Mutating an antibody Fv against a putative transcriptional regulator

The target was a putative transcriptional regulator from Gammaproteobacteria, possibly just one domain of the protein.

Target sequence: MIPKRLKEARLHAKLTQEKLGVLAGLEEATAYSRLSHYENGTHKPTFELVCEFARVLDVPECYFYIVDDQFAQDVLELFRRKKIG

Starting Fv: VH: EVQLVESGGDLVKPGGSLKLSCAASGFIVSLEWMSWVRQTPDKRLEWVATIHRTSKIEYYPDTVKGRFTISRDNAKNTLYLQMSSLKSEDTAMYYCTRDYEIEPLSGLQIDYWGQGTSVTVSS VL: NIMMTQSPSSLAVSAGEKVTMNCKSSQSQFYEFYKKESLAWYQQKPGQSPKLLIYWASKRYSGVPDRFTGSGSGTDFTLTISSVQTEDLAVYYCHQDGYEQIYTFGGGTKLEIK

The predicted pose of the binder on its target:
């Protein structure tokens, strides 16, 4: 999981680290610290937790693993077209 | 053509409750970010509530948090604002908005505003 | 919290004159992924609801005449009307979307035509 992708999607969803963590199913007492570690790259979330982040943030799971910025943009645009129709 | 039509504004006493409606046409309410923005008598614009386009996350400023609830009925293509514990400072014209995300993760702009519904909170 | 300050609060000009109004944000908001400023301008004519004029600080919304120009970056932004028309009588609001505070609006600049 690429930390900057998590941070970018969270900020655009207008969420604090604590709020995202709670919405993704983390306990309130640890949500802030765990999100901080994932965004700083000091810990890696499980794939199951990444799927919860994707659901909450309305992005495809693969977005968090795309290194190339332009390809990440292309995938987001495709994802949104499929949802809108 | 996109249209937003607010209704339900009224004169209410402090401590009262009111539910505003916004009938939307020309787009699908459950696929867009939508908000309530109010304009106070001194013409200041103040954000009141937002609902996330698909995940149903609700957002409120501290001034209304716990008193106001944004919701939508996808079958009726309608946005709501449930207001309770109303105060005189809640007196305003309430606008329903469609919040436009031009590109995914590119930020929010308001591309359509309704005509507004007037709420007066007075003894 | 982000604060938006607009200046001047009002001005009056003759038709055909150039006007400039300013918007200052207490914090910079920038969409790093698309390299865009978060700043928008709205026009509210008397008795009407606001309408989107400029987004991403400088991009004109559909149908907006080219006499309207947005500029600036970081915390300092400007709306310029190159040759004011009588139909431009309005209050102009700047607006910035944010992360926890979804929208912050400036106090408005009232443009009057002599």
């Amino acid at each position: 999981m690429i930390p900057k992708r998590l941070k970018e999607a969270r900020l655009h969803a207008k969420l604090t680290q604590e709020k995202l963590g709670v919405l993704a199913g983390l306990e309130e007492a640890t949500a802030y610290s765990r999100l901080s570690h994932y965004e700083n790259g000091t810990h890696k979330p499980t794939f199951e937790l990444v799927c919860e982040f994707a659901r909450v943030l309305d992005v495809p799971e693969c977005y968090f693993y795309i290194v190339d910025d332009q390809f990440a943009q292309d995938v987001l645009e495709l994802f949104r077209r499929k949802k809108i129709g | 053509e996109v249209q937003l039509v607010e209704s339900g504004g009224d004169l209410v006493k402090p401590g009262g409750s009111l539910k505003l409606s916004c009938a939307a046409s020309g787009f699908i309410v459950s696929l867009e970010w939508m908000s309530w923005v109010r304009q106070t008598p001194d013409k200041r614009l103040e954000w009141v509530a937002t609902i996330h386009r698909t995940s149903k996350i609700e957002y409120y400023p501290d001034t209304v948090k716990g008193r106001f609830t944004i919701s939508r009925d996808n079958a009726k293509n309608t946005l709501y604002l449930q207001m309770s514990s109303l105060k005189s400072e809640d007196t305003a014209m309430y606008y329903c908005t469609r919040d436009y995300e031009i590109e995914p993760l590119s930020g929010l702009q308001i591309d359509y505003w309704g005509q507004g519904t007037s709420v007066t909170v007075s003894s | 919290n982000i604060m938006m300050t607009q200046s001047p609060s009002s001005l009056a000009v003759s038709a055909g004159e150039k006007v400039t109004m300013n918007c200052k944000s207490s914090q910079s908001q920038f969409y790093e992924f698309y390299k865009k400023e978060s700043l928008a301008w709205y026009q509210q004519k008397p008795g009407q609801s606001p309408k989107l004029l400029i987004y991403w600080a400088s991009k004109r919304y559909s149908g907006v005449p080219d006499r309207f120009t947005g500029s600036g970056s970081g915390t300092d932004f400007t709306l310029t009307i190159s040759s004011v028309q009588t139909e431009d009588l309005a209050v102009y609001y700047c607006h910035q979307d944010g992360y926890e505070q979804i929208y912050t609006f400036g106090g408005g600049t009232k443009l009057e035509i002599k």

The site was largely helical, bringing E8, A9 and H12 together with Y63, Q73, L76, E77 and R80, with loops contributing K14, L15, D58 and V59. Antibody residues are marked VH or VL and numbered sequentially along each chain; all others belong to the target. The structures and binding changes came from computational predictions of the interface, and nothing was measured. Each candidate was built on, and compared with, the best design so far, called the template.

1. The first candidate paired VL S38G, at a CDR-L1 position with no steady target contact, with VL E100Y, where a CDR-L3 glutamate lay against T16. For this variant, the predicted affinity improved, and it became the template. The tyrosine still packed on T16, and VH E101 gained a hydrogen bond to H12, although VL Y31 left that histidine. An aromatic ring may have covered the surface better than a carboxylate, but the glycine could also have helped by reshaping its loop.

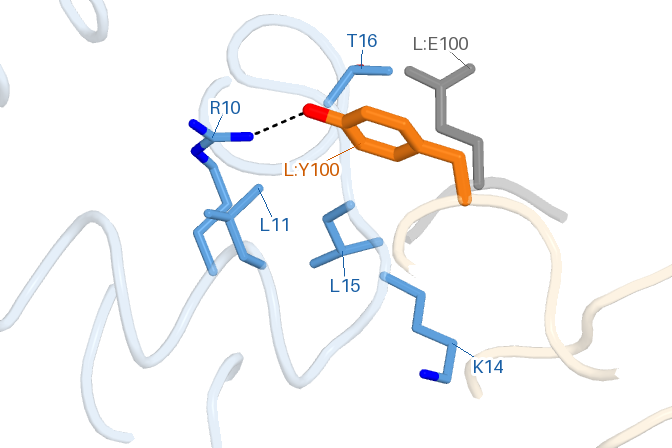
VL E100Y beside target L11, K14, L15 and T16, with the old side chain gray, the new one orange and target residues blue. In every panel, a dashed line is a polar contact in that particular model; only those that persist from model to model count as bonds in the text.

2. Next came VH I57Y, VH L105F and VL Y100R. The CDR-H2 isoleucine had touched L15 and L23, the CDR-H3 leucine A9, H12, Y63 and L76, and the tyrosine T16. In this binder, the mutations were predicted to reduce binding sharply. No reliable pose emerged, so crowding of the hydrophobic contacts by larger rings was only a guess.

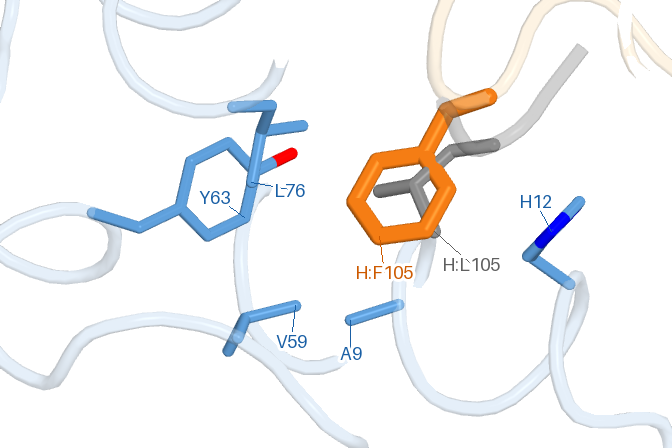
VH L105F with target A9, H12, V59, Y63 and L76.

3. VH T54L and VL Y100I changed residues resting on D58 and T16, while VL F33V changed a CDR-L1 ring spread across E8, Y63, D69, A72, Q73 and L76. The model classed this mutant as strongly affinity-reducing. The valine reached only E8, the isoleucine lost T16, and the leucine stayed against the charged D58. Loss of the broad aromatic footprint was a plausible cause, though not separable from the rest.

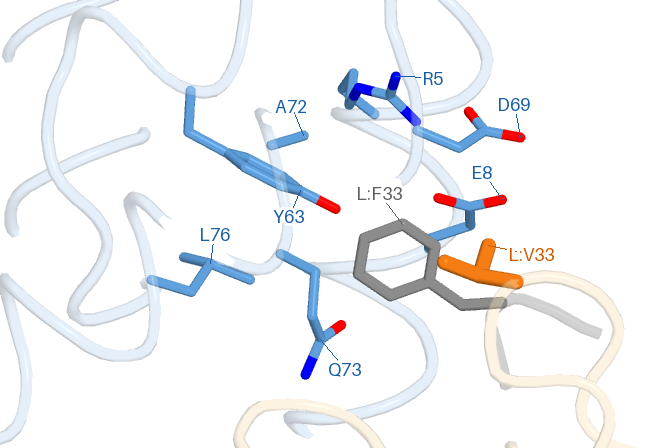
VL F33V with target E8, Y63, D69, A72, Q73 and L76.

4. VL E32F, VL Y99L and VL Y100H replaced a glutamate that grazed E8 and tyrosines that lay on L11 and T16. Predicted target binding was diminished. The phenylalanine gained nothing, the leucine shifted to K14 and L15, and the histidine scarcely reached T16. The backbone hydrogen bond from VL G98 to K14 also disappeared, suggesting that CDR-L3 sat less well with the smaller side chains.

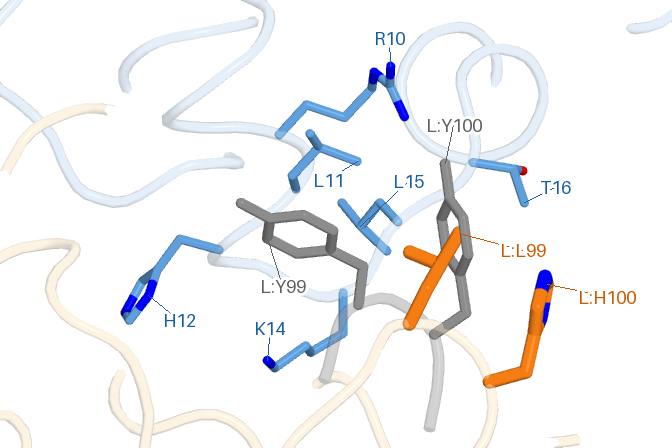
VL Y99L and VL Y100H with target L11, K14, L15 and T16.

5. In CDR-H2, VH H52M altered a histidine at the fringe of A13 and D58, and VH T54R a threonine packed on D58. For this pair, the computed affinity declined steeply. The complex could not be placed with confidence, leaving no contacts to explain the loss. An arginine near an aspartate looks attractive, but a salt bridge also needs room and suitable geometry.

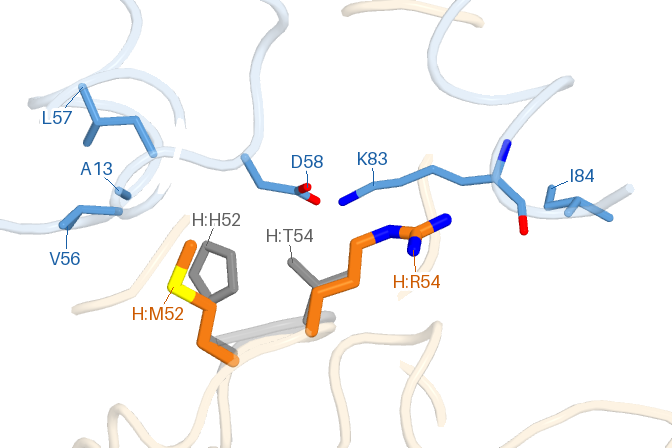
VH H52M and VH T54R laid onto the template's pose, near target A13, V56, L57 and D58.

6. VH E103R reversed the charge of a CDR-H3 glutamate that sat close to the equally negative E77. This mutation was predicted to boost binding and was carried into the template. The arginine formed a salt bridge with E77, and VH W33 regained packing on K14. Exchanging repulsion for attraction was the likely reason, and no other mutation shared the credit.

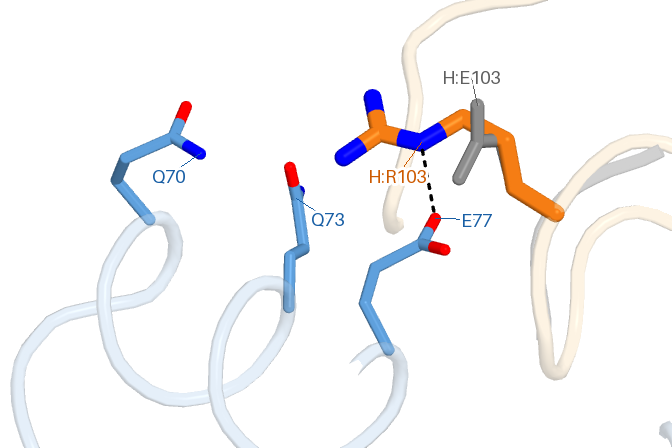
VH E103R with target Q70, Q73 and E77.

7. This candidate combined VH L105I, VL F33Y and VL I102K. The leucine had sat among A9, H12, Y63 and L76, the phenylalanine had stretched from E8 to L76, and the isoleucine had touched K14. The prediction was strongly affinity-reducing. VH I105 kept the packing partners but lost a backbone hydrogen bond to H12. The tyrosine gave up Y63, A72 and L76, and the lysine made no steady contact, perhaps repelled by K14. Even conservative changes may have disturbed the fit, though the lysine confounded that reading.

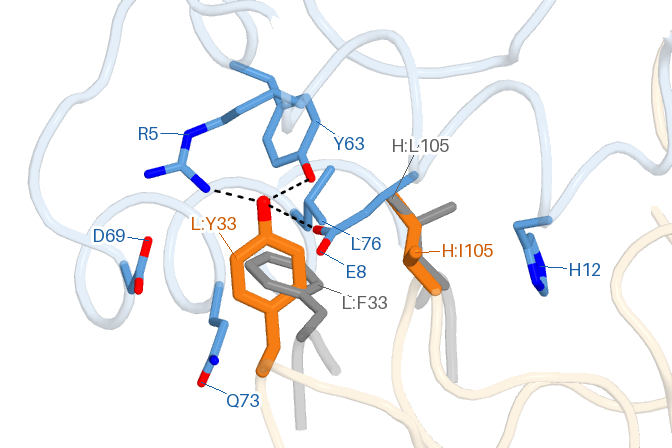
VL F33Y and VH L105I with target E8, H12, Y63, D69, Q73 and L76.

8. VH S55N changed a CDR-H2 serine that just brushed V56; VH I110L and VL Q29L changed residues with no steady target contact. Modelled binding was enhanced, and all three entered the template. The asparagine hydrogen-bonded to the V56 backbone, while neither leucine engaged the target. VH W33 and the VH S106 backbone picked up H12, VL Y100 moved from T16 to L11, and VL D97 lost its salt bridge to K14. The amide's longer reach offered the simplest explanation, but indirect effects of the leucines remained possible.

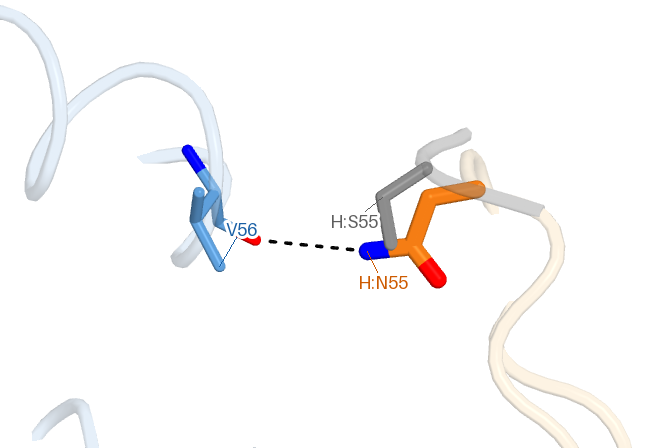
VH S55N with target V56.

9. VH H52F replaced the histidine skirting D58, and VH L105G removed the side chain that now packed on A9, H12, V59, Y63 and L76. For this variant, the predicted affinity fell heavily. The phenylalanine reached A13, L57 and D58, but the glycine barely met H12, and the VH E101 salt bridge to R80 was lost. Emptying the hydrophobic pocket probably cost more than the added ring could repay.

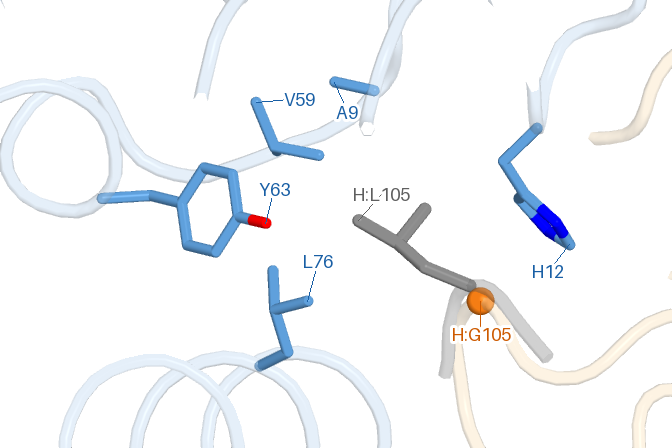
VH L105G with target A9, H12, V59, Y63 and L76.

10. VH L105W, on its own, put a tryptophan into the same pocket between H12, Y63 and L76. It was predicted to reduce binding severely. The indole retained all the leucine's partners and added E8, yet VH W33, VH E101 and VH S106 each lost a contact with H12. The ring was probably too bulky to let its neighbours settle, so touching more residues did not mean fitting better.

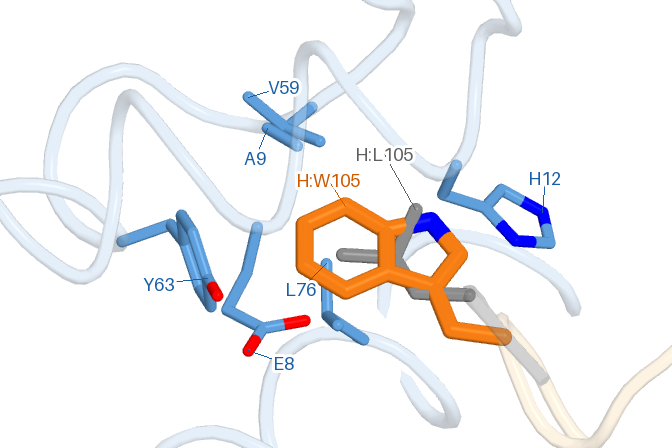
VH L105W with target E8, A9, H12, V59, Y63 and L76.

11. VH H52M was then made alone, replacing the histidine at the edge of D58. The model classed it as essentially affinity-neutral, and the template was kept. Methionine packed on A13 and L57 without evident benefit. This tolerance pointed to VH T54R as the likelier problem in candidate 5, although the template had changed since.

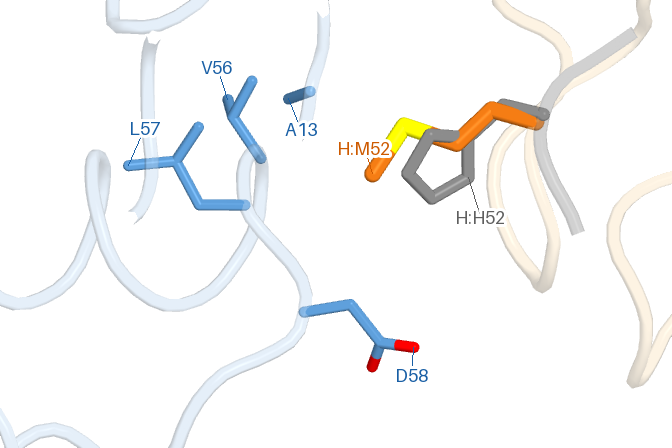
VH H52M with target A13, V56, L57 and D58.

12. VH E101R replaced the glutamate that hydrogen-bonded to H12 and formed a salt bridge with R80, and VL Q101E replaced a glutamine glancing off K14. Predicted binding was greatly diminished. No dependable pose was obtained. The likeliest cause was that arginine removed the salt bridge and set a positive charge against R80, though the VL mutation could not be cleared.

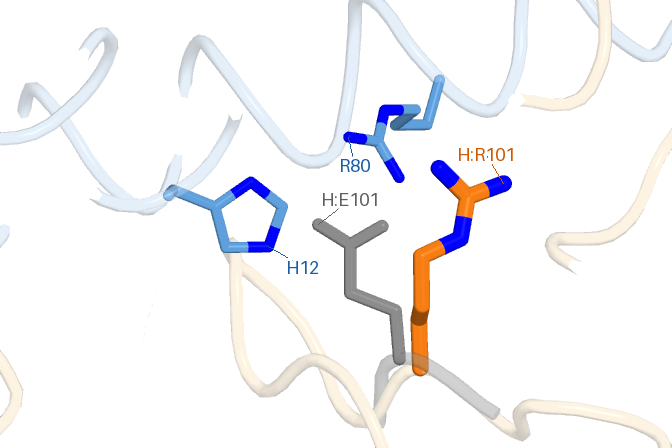
VH E101R laid onto the template's pose, with target H12 and R80.

13. VH S106Q lengthened a CDR-H3 residue that made a backbone hydrogen bond to H12. For this variant, the computed affinity declined. The glutamine bonded to Q73 instead, as did the VH P104 backbone, while VH W33 left H12 and VL F33 left D69 and A72. The new polar contacts appeared to come at the expense of a better overall seating.

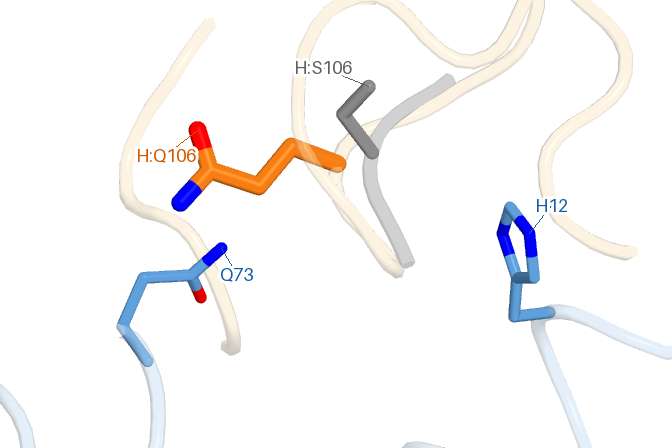
VH S106Q with target H12 and Q73.

14. VL F33M exchanged the ring lying on E8, D69, A72, Q73 and L76, and VL I102V shortened the side chain against K14. Together they were predicted to reduce binding greatly. Methionine kept the backbone hydrogen bond to Q73 but packed only on Y63 and Q73, and valine fell short of K14. Both remained hydrophobic, which suggested that shape and reach mattered too.

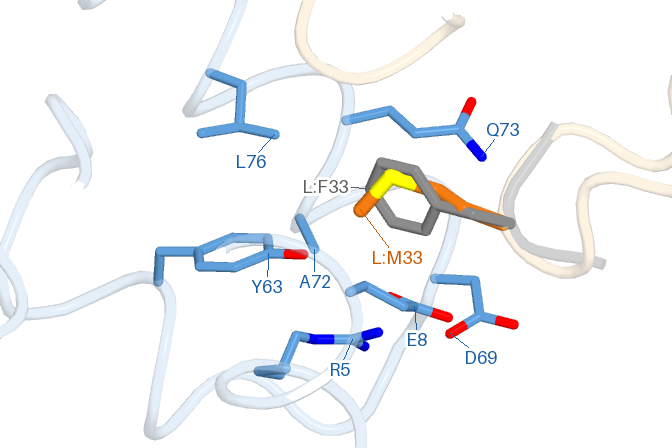
VL F33M with target E8, Y63, D69, A72, Q73 and L76.

15. VH L105F and VL Y100W enlarged the leucine in the Y63 and L76 pocket and the tyrosine on L11. The mutant was predicted to be strongly affinity-reducing. The tryptophan stayed on L11 and the phenylalanine added E8, but VH W33 lost H12 and VL F33 lost D69 and A72. As in candidate 10, a ring in the pocket may have displaced its neighbours.

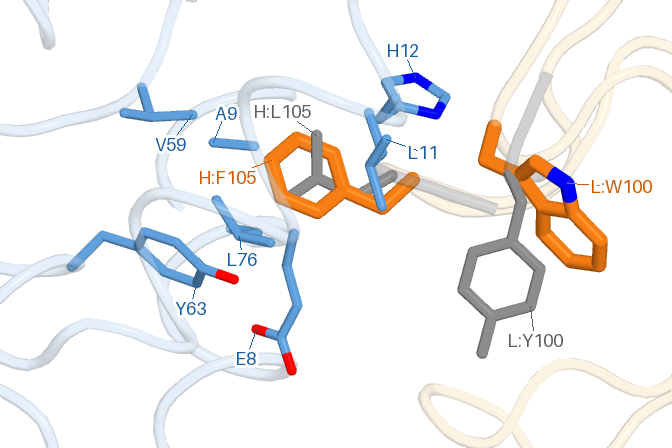
VH L105F and VL Y100W with target E8, L11, H12, Y63 and L76.

16. VH L105F was next paired with VH P104K, changing both the pocket leucine and the proline resting on L76, E77 and R80. Modelled binding was much diminished. The lysine formed a salt bridge with D58 but left E77, the phenylalanine again extended to E8, and VH R53 lost its packing on R80. The new ion pair apparently could not offset the bulky ring, the loss of proline's rigidity, or both.

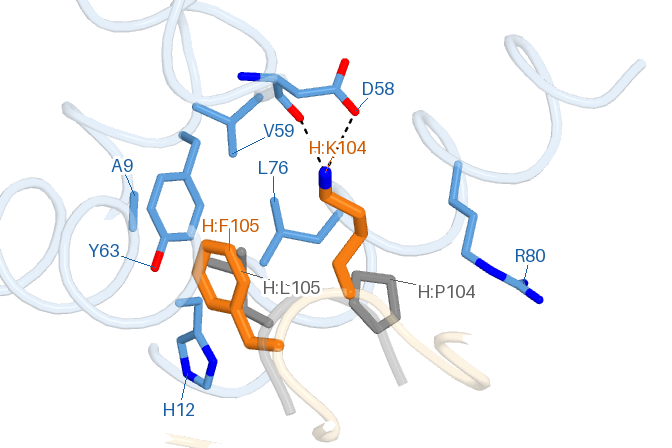
VH L105F and VH P104K with target H12, D58, Y63, L76 and R80.

17. VH H52M returned with VH T54N and VL Y34N. The histidine had bordered D58, the threonine had hydrogen-bonded to it, and the tyrosine had packed on Q73. For this combination, the predicted affinity declined. Methionine again met A13 and L57, and VH N54 kept the D58 bond, but VL N34 lost the target. With VH H52M neutral alone, the missing tyrosine ring was the leading suspect.

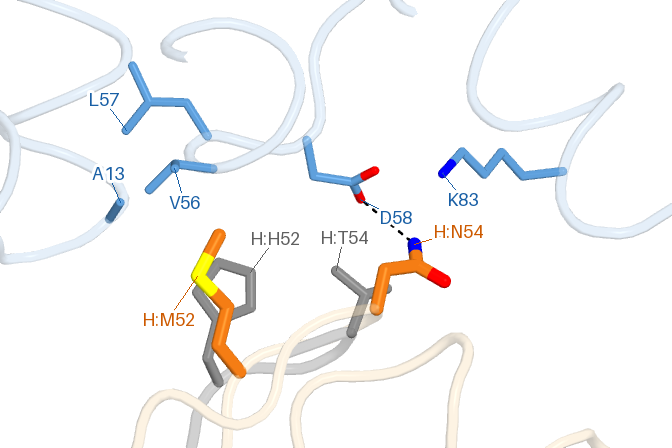
VH H52M and VH T54N with target A13, L57 and D58.

18. VH R103H, VH L105M and VL G98A changed the arginine paired with E77, the pocket leucine and a glycine whose backbone bonded to K14. In this binder, they were predicted to reduce binding sharply. Histidine offered E77 a hydrogen bond in place of the salt bridge, methionine traded V59 for E8, and alanine lost K14. Any of these could have contributed, and a restored salt bridge from VL D97 to K14 evidently did not compensate.

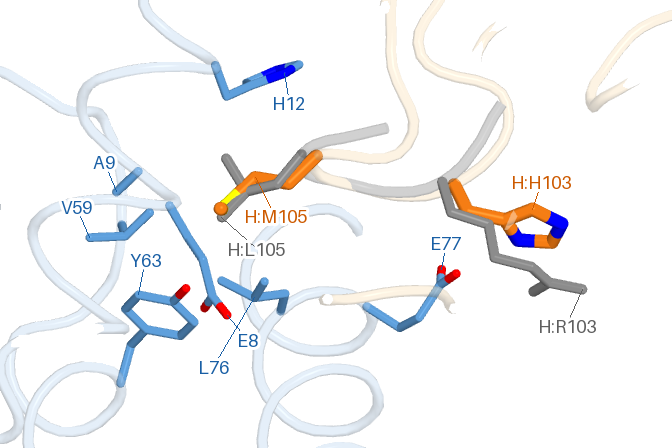
VH L105M and VH R103H with target H12, V59, Y63, L76 and E77.

The best design was candidate 8, carrying VH S55N, VH E103R, VH I110L, VL Q29L, VL S38G and VL E100Y. Its interface was modelled with confidence, and its predicted binding was far better than that of the starting Fv.

Final Fv: VH: EVQLVESGGDLVKPGGSLKLSCAASGFIVSLEWMSWVRQTPDKRLEWVATIHRTNKIEYYPDTVKGRFTISRDNAKNTLYLQMSSLKSEDTAMYYCTRDYEIRPLSGLQLDYWGQGTSVTVSS VL: NIMMTQSPSSLAVSAGEKVTMNCKSSQSLFYEFYKKEGLAWYQQKPGQSPKLLIYWASKRYSGVPDRFTGSGSGTDFTLTISSVQTEDLAVYYCHQDGYYQIYTFGGGTKLEIK

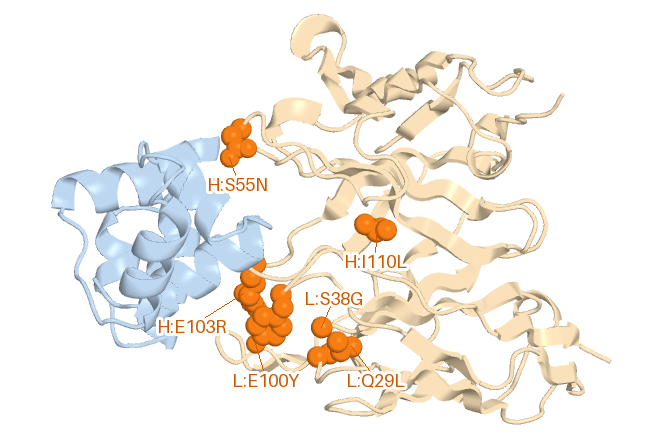
The final complex, with the target pale blue, the Fv pale orange and side chains that differ from the start shown as orange spheres.

For this target, the predictions favored a closely fitted hydrophobic core: leucine at VH 105 among A9, H12, V59, Y63 and L76, proline beside it at VH 104, and phenylalanine at VL 33 spanning E8 to L76. Every candidate that replaced one of these fared far worse, although only VH L105W was tested alone. Around the core, they favored complementary charges, with arginine at VH 103 facing E77, glutamate at VH 101 facing R80, and the unchanged VH R53 paired with D58.

At the rim, the preferred design had small polar residues at VH 54 for D58, VH 55 for the V56 backbone and VH 106 for H12. It also had tyrosines at VL 34 and VL 100, and glycine at VL 98 and isoleucine at VL 102 against K14, though most of this evidence came from combined mutations. The predictions argued against resizing the core residues, placing like charges together, and adding peripheral contacts that unseated the binder from H12.